# Designing a minibinder against a nuclear transport factor 2 family protein

A strand tyrosine, offering both its ring and its backbone to a partner, marked the binding site on this nuclear transport factor 2 family protein from Actinomycetota.

Target: MTRVRAESSGGAMDPQKVLALCREHAGAEAEYDVERVLATLVAQPRFEFFPLRKHITGRASIEKFYREQYPKFGPTVAGYEVIGEWTNEIAALQEYTIDVTEADGSTTRYYVISMMPGDDETGLLTGERLYCDEGFVRALLGPLFDLLQPIV

Starting minibinder: GIFRALFIMQRLRRIAAGDGGSRDPFSGFSPQELQEALRMLAAAYLRLRDDNDPMVDEDEVEEVVRELRAMSPEELQRFAADVLEEAARRRAAR

This is the structural model for those sequences.
């Protein structure tokens, strides 16, 4: 047995590698650096939203989000506070509040759990899974909200 | 996804643009937030300097962070402005 290979760990990523990918992904997002964001993701990434139970999947759709919508969302963030962080061999997870300035100038505080699953075969993130109010999904995705597909 | 870095960078952009008007515009960061902000600036600077190297060396990042901590708030504000503006110009040109 070559114990240095992932065979005995089977299908699991090192939690520290997952955290490093999440840091790079979030940093690239913060800079609106689409190419660096996409480099942390598998070829067909998937963003899932609950309890809404909808998704956007595919590199083209995710690239469109980061190129066209995310730079409009980012400036609306008026506050952020980490409640908790967890990681295991499957994913990194953060629970947080995020204050968003709405179109009418009011600020809404959303409570969110974001999960970023790793893929052991590629060493990349498969996408994101968010547990949050529909209002936050609408704020985040803007017009791309209408591209969401049901999770069956 | 996780938006802590986005929020810290947004505050850095405001500082770089001179929007704060504060005596020390960086004083609003907690110690942990400031460290993260300085690491992001250092990494961005190093990517600009060594654009043929996709990996930023963590030892070099920490060295740059030490240099940034030695700057006055005015010097740091100028550095942030220069780095963030040039990084944005390069992304727009791609």
């Amino acid at each position: 047995m070559t114990r240095v290979r992932a065979e005995s760990s089977g299908g699991a990523m090192d939690p520290q590698k997952v955290l490093a990918l999440c840091r790079e992904h979030a940093g690239a997002e913060a800079e609106y650096d689409v190419e660096r964001v996409l480099a942390t993701l598998v070829a067909q990434p998937r963003f899932e939203f609950f309890p809404l139970r909808k998704h956007i999947t595919g590199r083209a759709s995710i690239e469109k989000f980061y190129r066209e919508q995310y730079p409009k969302f980012g400036p609306t963030v008026a506050g952020y506070e980490v409640i908790g962080e967890w990681t295991n061999e499957i994913a990194a997870l953060q629970e947080y509040t995020i204050d968003v300035t709405e179109a009418d100038g009011s600020t809404t505080r959303y409570y969110v759990i974001s999960m970023m699953p790793g893929d052991d075969e590629t060493g990349l993130l498969t996408g994101e899974r968010l547990y949050c109010d529909e209002g936050f999904v609408r704020a985040l995705l803007g017009p791309l909200f209408d591209l969401l597909q049901p999770i069956v | 996804g996780i938006f802590r870095a986005l929020f810290i960078m947004q505050r850095l952009r405001r500082i770089a643009a001179g929007d704060g008007g504060s005596r020390d515009p960086f004083s609003g960061f907690s110690p942990q937030e400031l460290q993260e902000a300085l690491r992001m600036l250092a990494a961005a600077y190093l990517r600009l300097r060594d654009d043929n190297d996709p990996m930023v060396d963590e030892d070099e990042v920490e060295e740059v962070v030490r240099e940034l901590r030695a700057m006055s708030p005015e010097e740091l504000q100028r550095f942030a402005a220069d780095v963030l503006e040039e990084a944005a110009r390069r992304r727009a040109a791609r």

All structures and binding outcomes here were computer predictions, not measurements.

The binder's F3 lay against that tyrosine, target Y80, and among target Y70, F73, Y96, I98, F136 and L140. Each mutant was compared with the parent sequence, the best design up to that point.

## Mutant 1

With F to G at position 3 and R to Q at position 91, the predicted grip loosened. Glycine kept a backbone hydrogen bond to target Y80 but left the aromatic pocket empty, while glutamine lost the salt bridge to target E31.

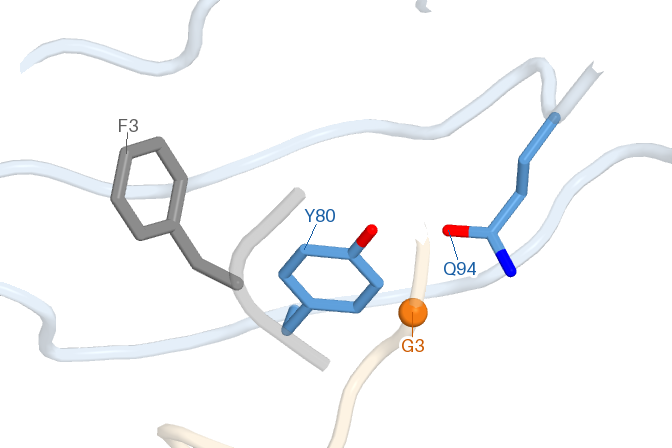
F to G at position 3 near target Y80 and Q94, with the old binder overlaid on the new pose (old side chain gray, new orange, target blue). The close-ups each come from a single predicted structure, whose polar contacts are dashed; the discussion ignores those that don't recur across predictions.

## Mutant 2

Changing F to Y at position 3, M to I at position 9 and Q to L at position 10 lost heavily on predicted affinity. No reliable pose emerged. The hydrophobic pocket may have disfavored a hydroxyl, and leucine could not reproduce glutamine's hydrogen bond to the backbone of target V77.

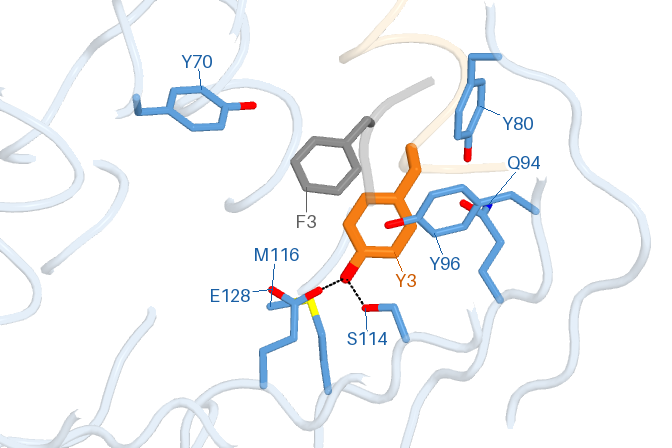
F to Y at position 3, with target Y70, Y80 and Y96.

## Mutant 3

For R to H at position 4 and Q to K at position 10, the computed outcome was negative for binding. Histidine kept contact with target Y80 and added V82; lysine bonded to the backbone of target P75 and V77. Binder R94 lost its salt bridge to target E35, but the cause of the decline was unclear.

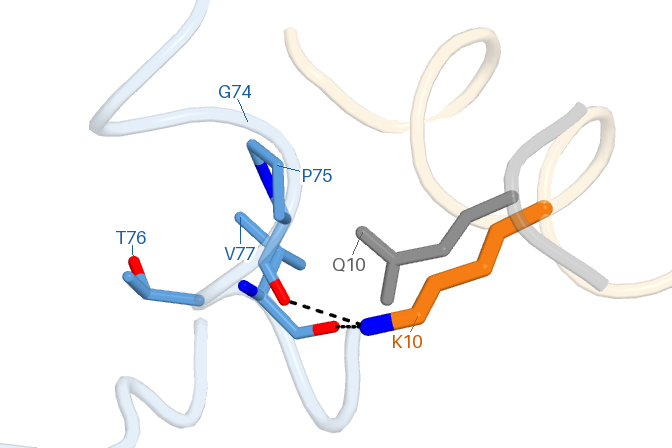
Q to K at position 10, beside target G74 through V77.

## Mutant 4

After G to F at position 1 and A to W at position 5, the modelled grip weakened. Phenylalanine reached target F65, Y66 and Y70, and tryptophan spread from target A26 to R23 and G27. However, backbone hydrogen bonds to target E29, Y96 and Y80 disappeared, suggesting that the bulk displaced the binder's N-terminus.

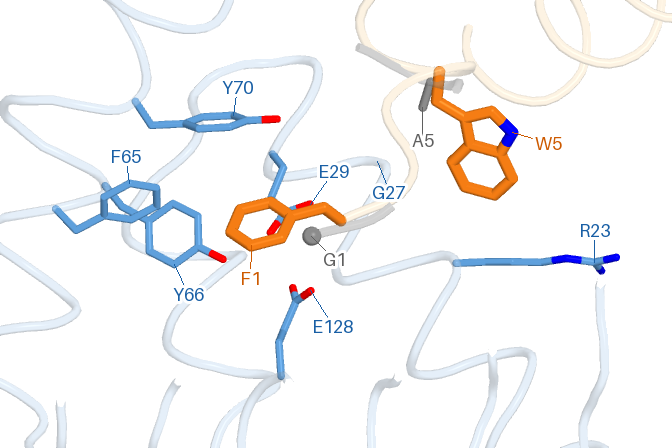
G to F at position 1 and A to W at position 5, near target R23, E29 and Y70.

## Mutant 5

Changing F to M at position 3 and M to H at position 9 cost a great deal of predicted affinity. Flexible methionine retained only target F73, Y96 and I98, apparently a poor substitute for a flat ring. Histidine added contact with target E31, while binder Q10 lost its backbone partner.

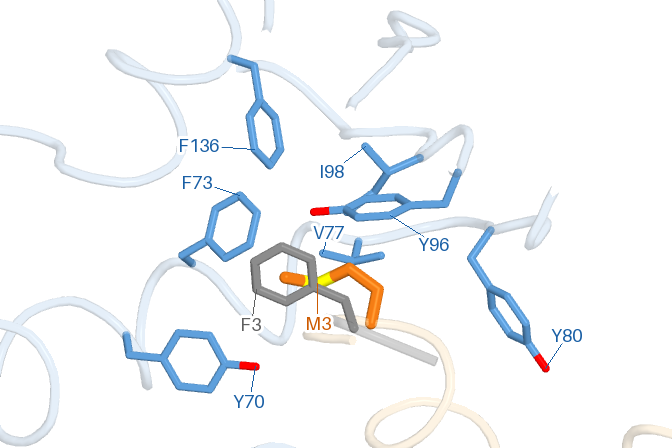
F to M at position 3, among target F73, Y96 and I98.

## Mutant 6

For G to L at position 1, F to G at position 7 and R to P at position 13, the computed effect on binding was strongly negative. The binder could not be placed with confidence. Glycine removed the ring covering target V77 through Y80, and proline probably disturbed the first helix.

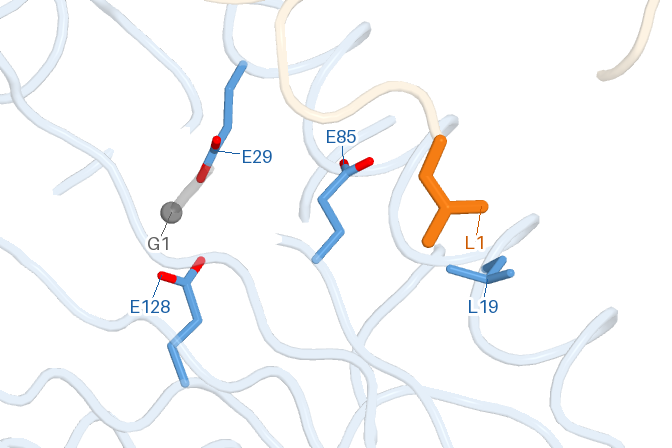
G to L at position 1, overlaid on the parent pose near target E29 and E128.

## Mutant 7

With G to Y at position 1 and Q to R at position 10, the predicted grip loosened sharply. Tyrosine packed against target C22, Q94, S114 and M116, and arginine bonded to the backbone of target G74 and V77. Binder F3 and L6 lost packing contacts, however, perhaps because the segment had shifted.

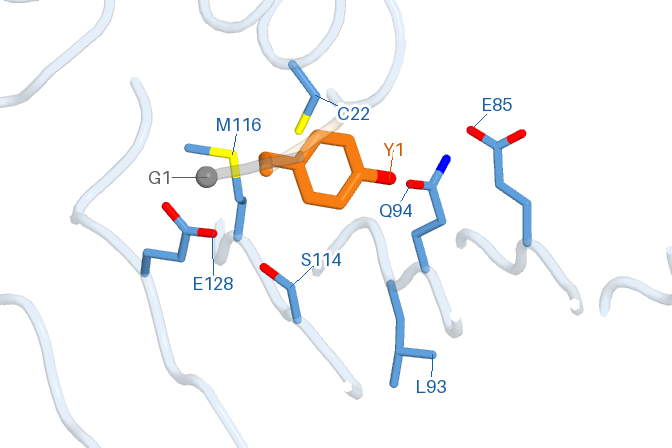
G to Y at position 1, near target C22, Q94 and M116.

## Mutant 8

Changing F to V at position 3 and R to W at position 13 lost badly on predicted affinity. Short valine reached only target Y80, Y96 and I98. Tryptophan made no lasting contact where arginine had engaged target A30 and Y32.

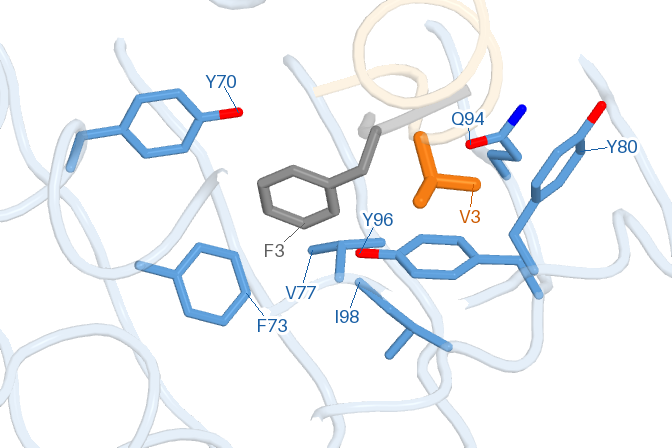
F to V at position 3, among target Y80, Y96 and I98.

## Mutant 9

For I to Q at position 2 and A to F at position 44, the computed result was negative for binding. Glutamine added hydrogen bonds to the backbone of target A92 and S114, and phenylalanine leaned on target E31. Burying a polar amide beside target M116 may have cost more than those bonds returned.

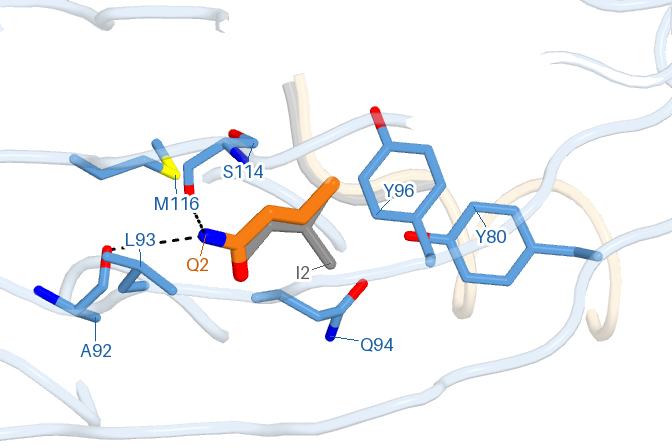
I to Q at position 2, near target A92, S114 and M116.

## Mutant 10

With R to L at position 4, F to Y at position 7 and D to G at position 51, the predicted grip neither tightened nor loosened. Leucine touched target V82 as well as Y80, tyrosine preserved the ring's contacts, and position 51 stayed off the interface. The parent sequence was retained.

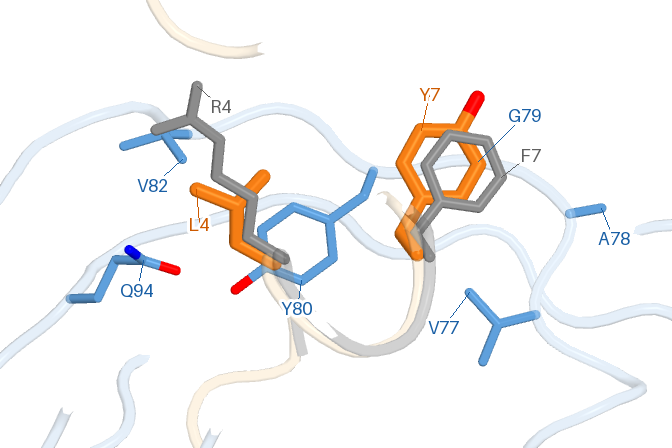
F to Y at position 7 and R to L at position 4, along target V77 through Y80 and V82.

## Mutant 11

Changing F to Q at position 3, R to K at position 47 and R to P at position 91 lost greatly on predicted affinity. No dependable pose was found. A polar amide was probably ill suited to the aromatic pocket, and proline removed a charge paired with target E31.

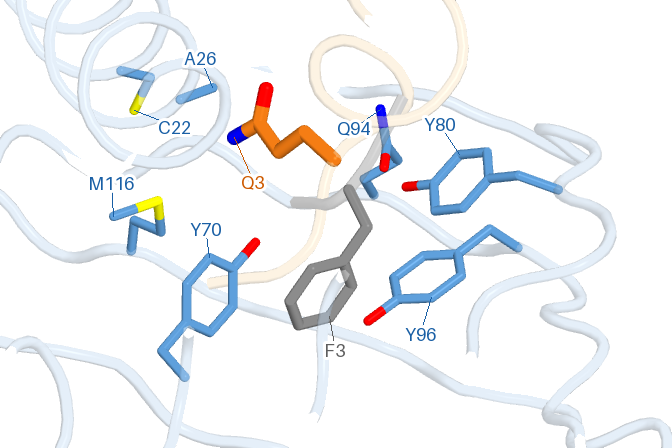
F to Q at position 3, with target Y70, Y80 and Y96.

## Mutant 12

For I to F at position 2, A to R at position 43 and R to H at position 47, the computed outcome was positive for binding. Phenylalanine extended isoleucine's packing on target Q94 and M116 to C22, A92, L93 and S114. Position 43, previously unengaged, formed a salt bridge with target E24. Histidine gave up the salt bridge to target E31 but bonded to E24, and probably eased repulsion from target R36. The contributions could not be separated, and all three mutations entered the parent sequence.

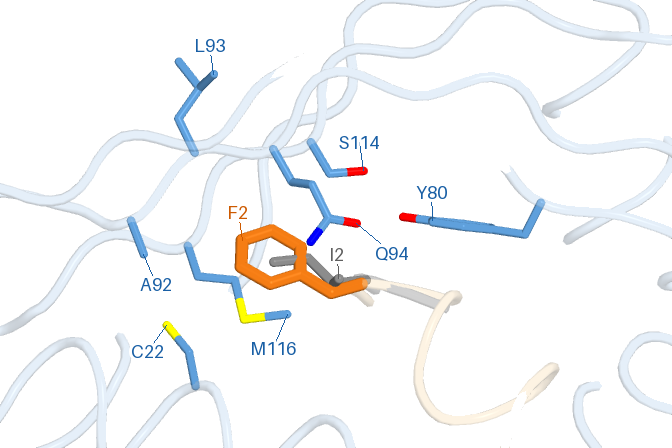
I to F at position 2, among target C22, A92, Q94 and M116.

## Mutant 13

After F to I at position 7, H to W at position 47 and V to K at position 56, the modelled grip slackened severely. The pose became uncertain. Branched isoleucine may have fitted the target strand less well than a flat ring, and tryptophan may have crowded target E24 and R36.

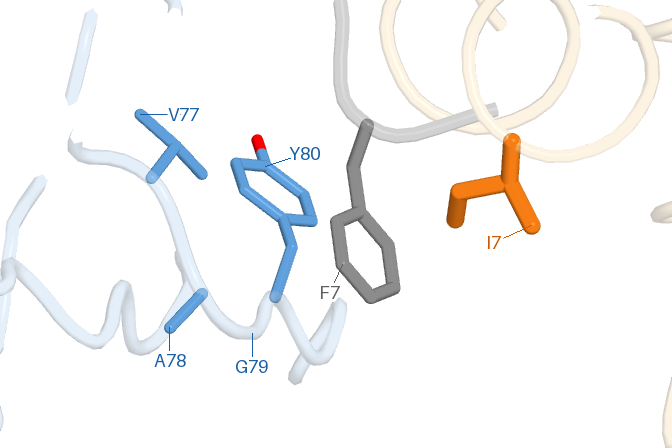
F to I at position 7, overlaid on the parent pose beside target V77 through Y80.

## Mutant 14

Changing A to L at position 5, V to N at position 56 and E to D at position 58 lost substantially on predicted affinity. Leucine still touched only target A26, neither of the other new residues held the target, and binder R43 lost its packing on target R23 and E24. Extra bulk at position 5 may have wedged the helices apart.

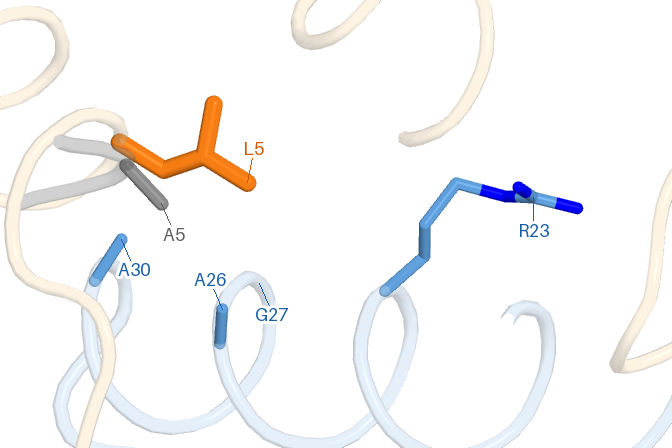
A to L at position 5, facing target R23, A26, G27 and A30.

## Mutant 15

For R to L at position 4 and M to L at position 40, the computed result was positive for binding. L4 gave up arginine's salt bridge to target E85 but kept the hydrophobic contacts with Y80 and V82, and binder F3 regained its backbone bond to target Y80. L40 only grazed target G27. Both mutations were carried forward, although L4 had also appeared in the neutral mutant 10, so its own contribution remained uncertain.

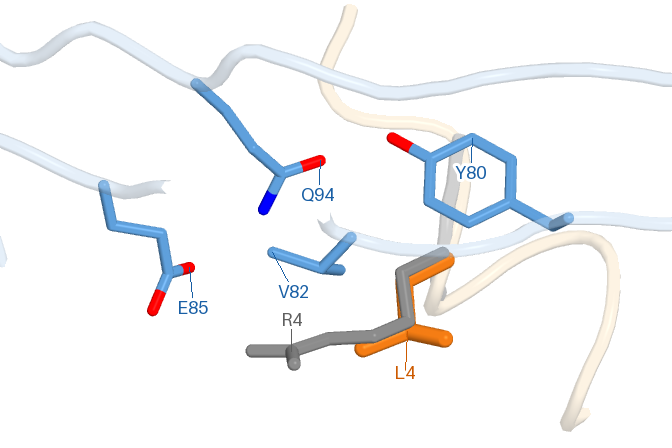
R to L at position 4, near target Y80, V82 and E85.

## Mutant 16

With I to V at position 8 and V to P at position 56, the predicted grip was essentially unchanged. Position 8 stayed clear of the target, and proline, like valine, only brushed target E24. Neither was kept.

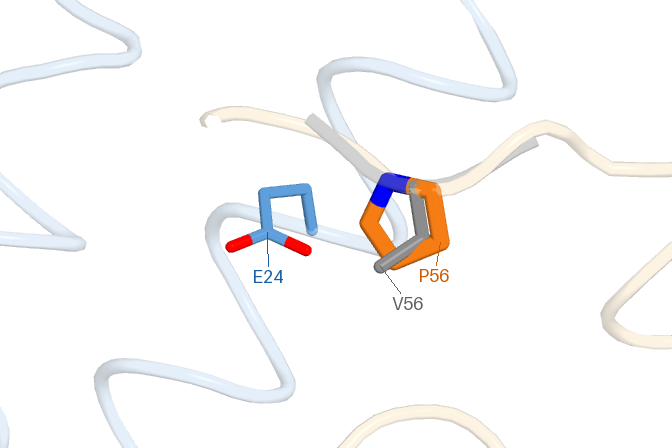
V to P at position 56, near target E24.

## Mutant 17

Changing M to L at position 71 and A to S at position 87 tied with the parent sequence on predicted affinity. Position 71 lay outside the interface, and serine, like alanine, scarcely reached target E31. The parent stood.

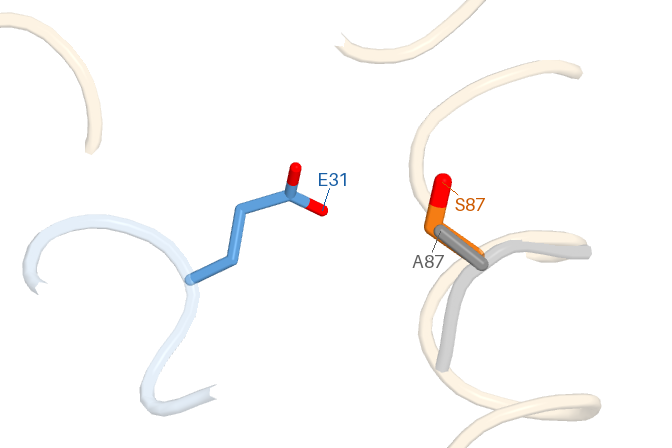
A to S at position 87, near target E31.

## Mutant 18

For D to L at position 53 and V to P at position 56, the computed outcome was flat for binding. Neither loop position engaged the target appreciably before or after, and neither mutation was adopted.

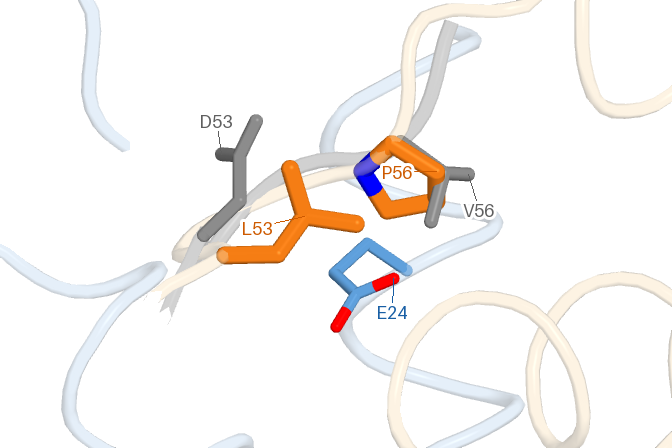
V to P at position 56 and D to L at position 53, with target E24.

## What the target favored

Mutant 15 was the best design overall, carrying F2, L4, L40, R43 and H47, with a confidently modelled interface and better predicted binding than the start.

Final sequence: GFFLALFIMQRLRRIAAGDGGSRDPFSGFSPQELQEALRLLARAYLHLRDDNDPMVDEDEVEEVVRELRAMSPEELQRFAADVLEEAARRRAAR

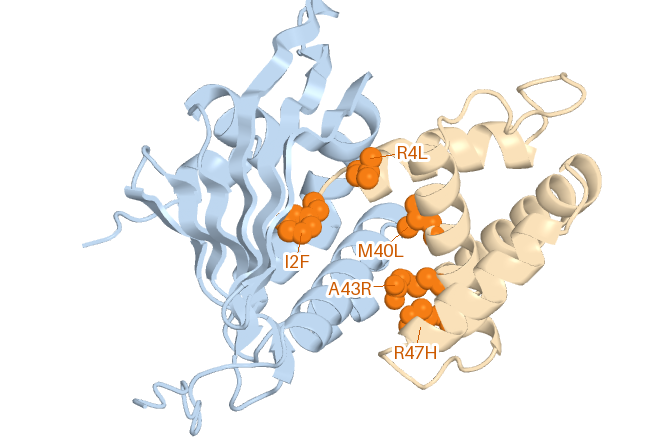
The final complex, with the target pale blue, the binder pale orange and the mutated side chains as orange spheres.

Although mutations were never tested singly, the predictions favored a compact, aromatic N-terminus: G1 bonding through its backbone to target E29 and E128, F2 against target Q94 and M116, and F3 filling the pocket around target Y80. In the first helix they favored leucine at position 4, small alanine at 5 and an aromatic ring at 7, with Q10 and R13 bonding to the target backbone. Farther along, R43 and H47 complemented target E24, and R91 paired with target E31.

The predictions disfavored mutants with added bulk at positions 1 or 5, any tested replacement of F3 or Q10, or no ring at position 7. Peripheral mutations mostly made little difference, and additional contacts alone did not ensure better predicted binding.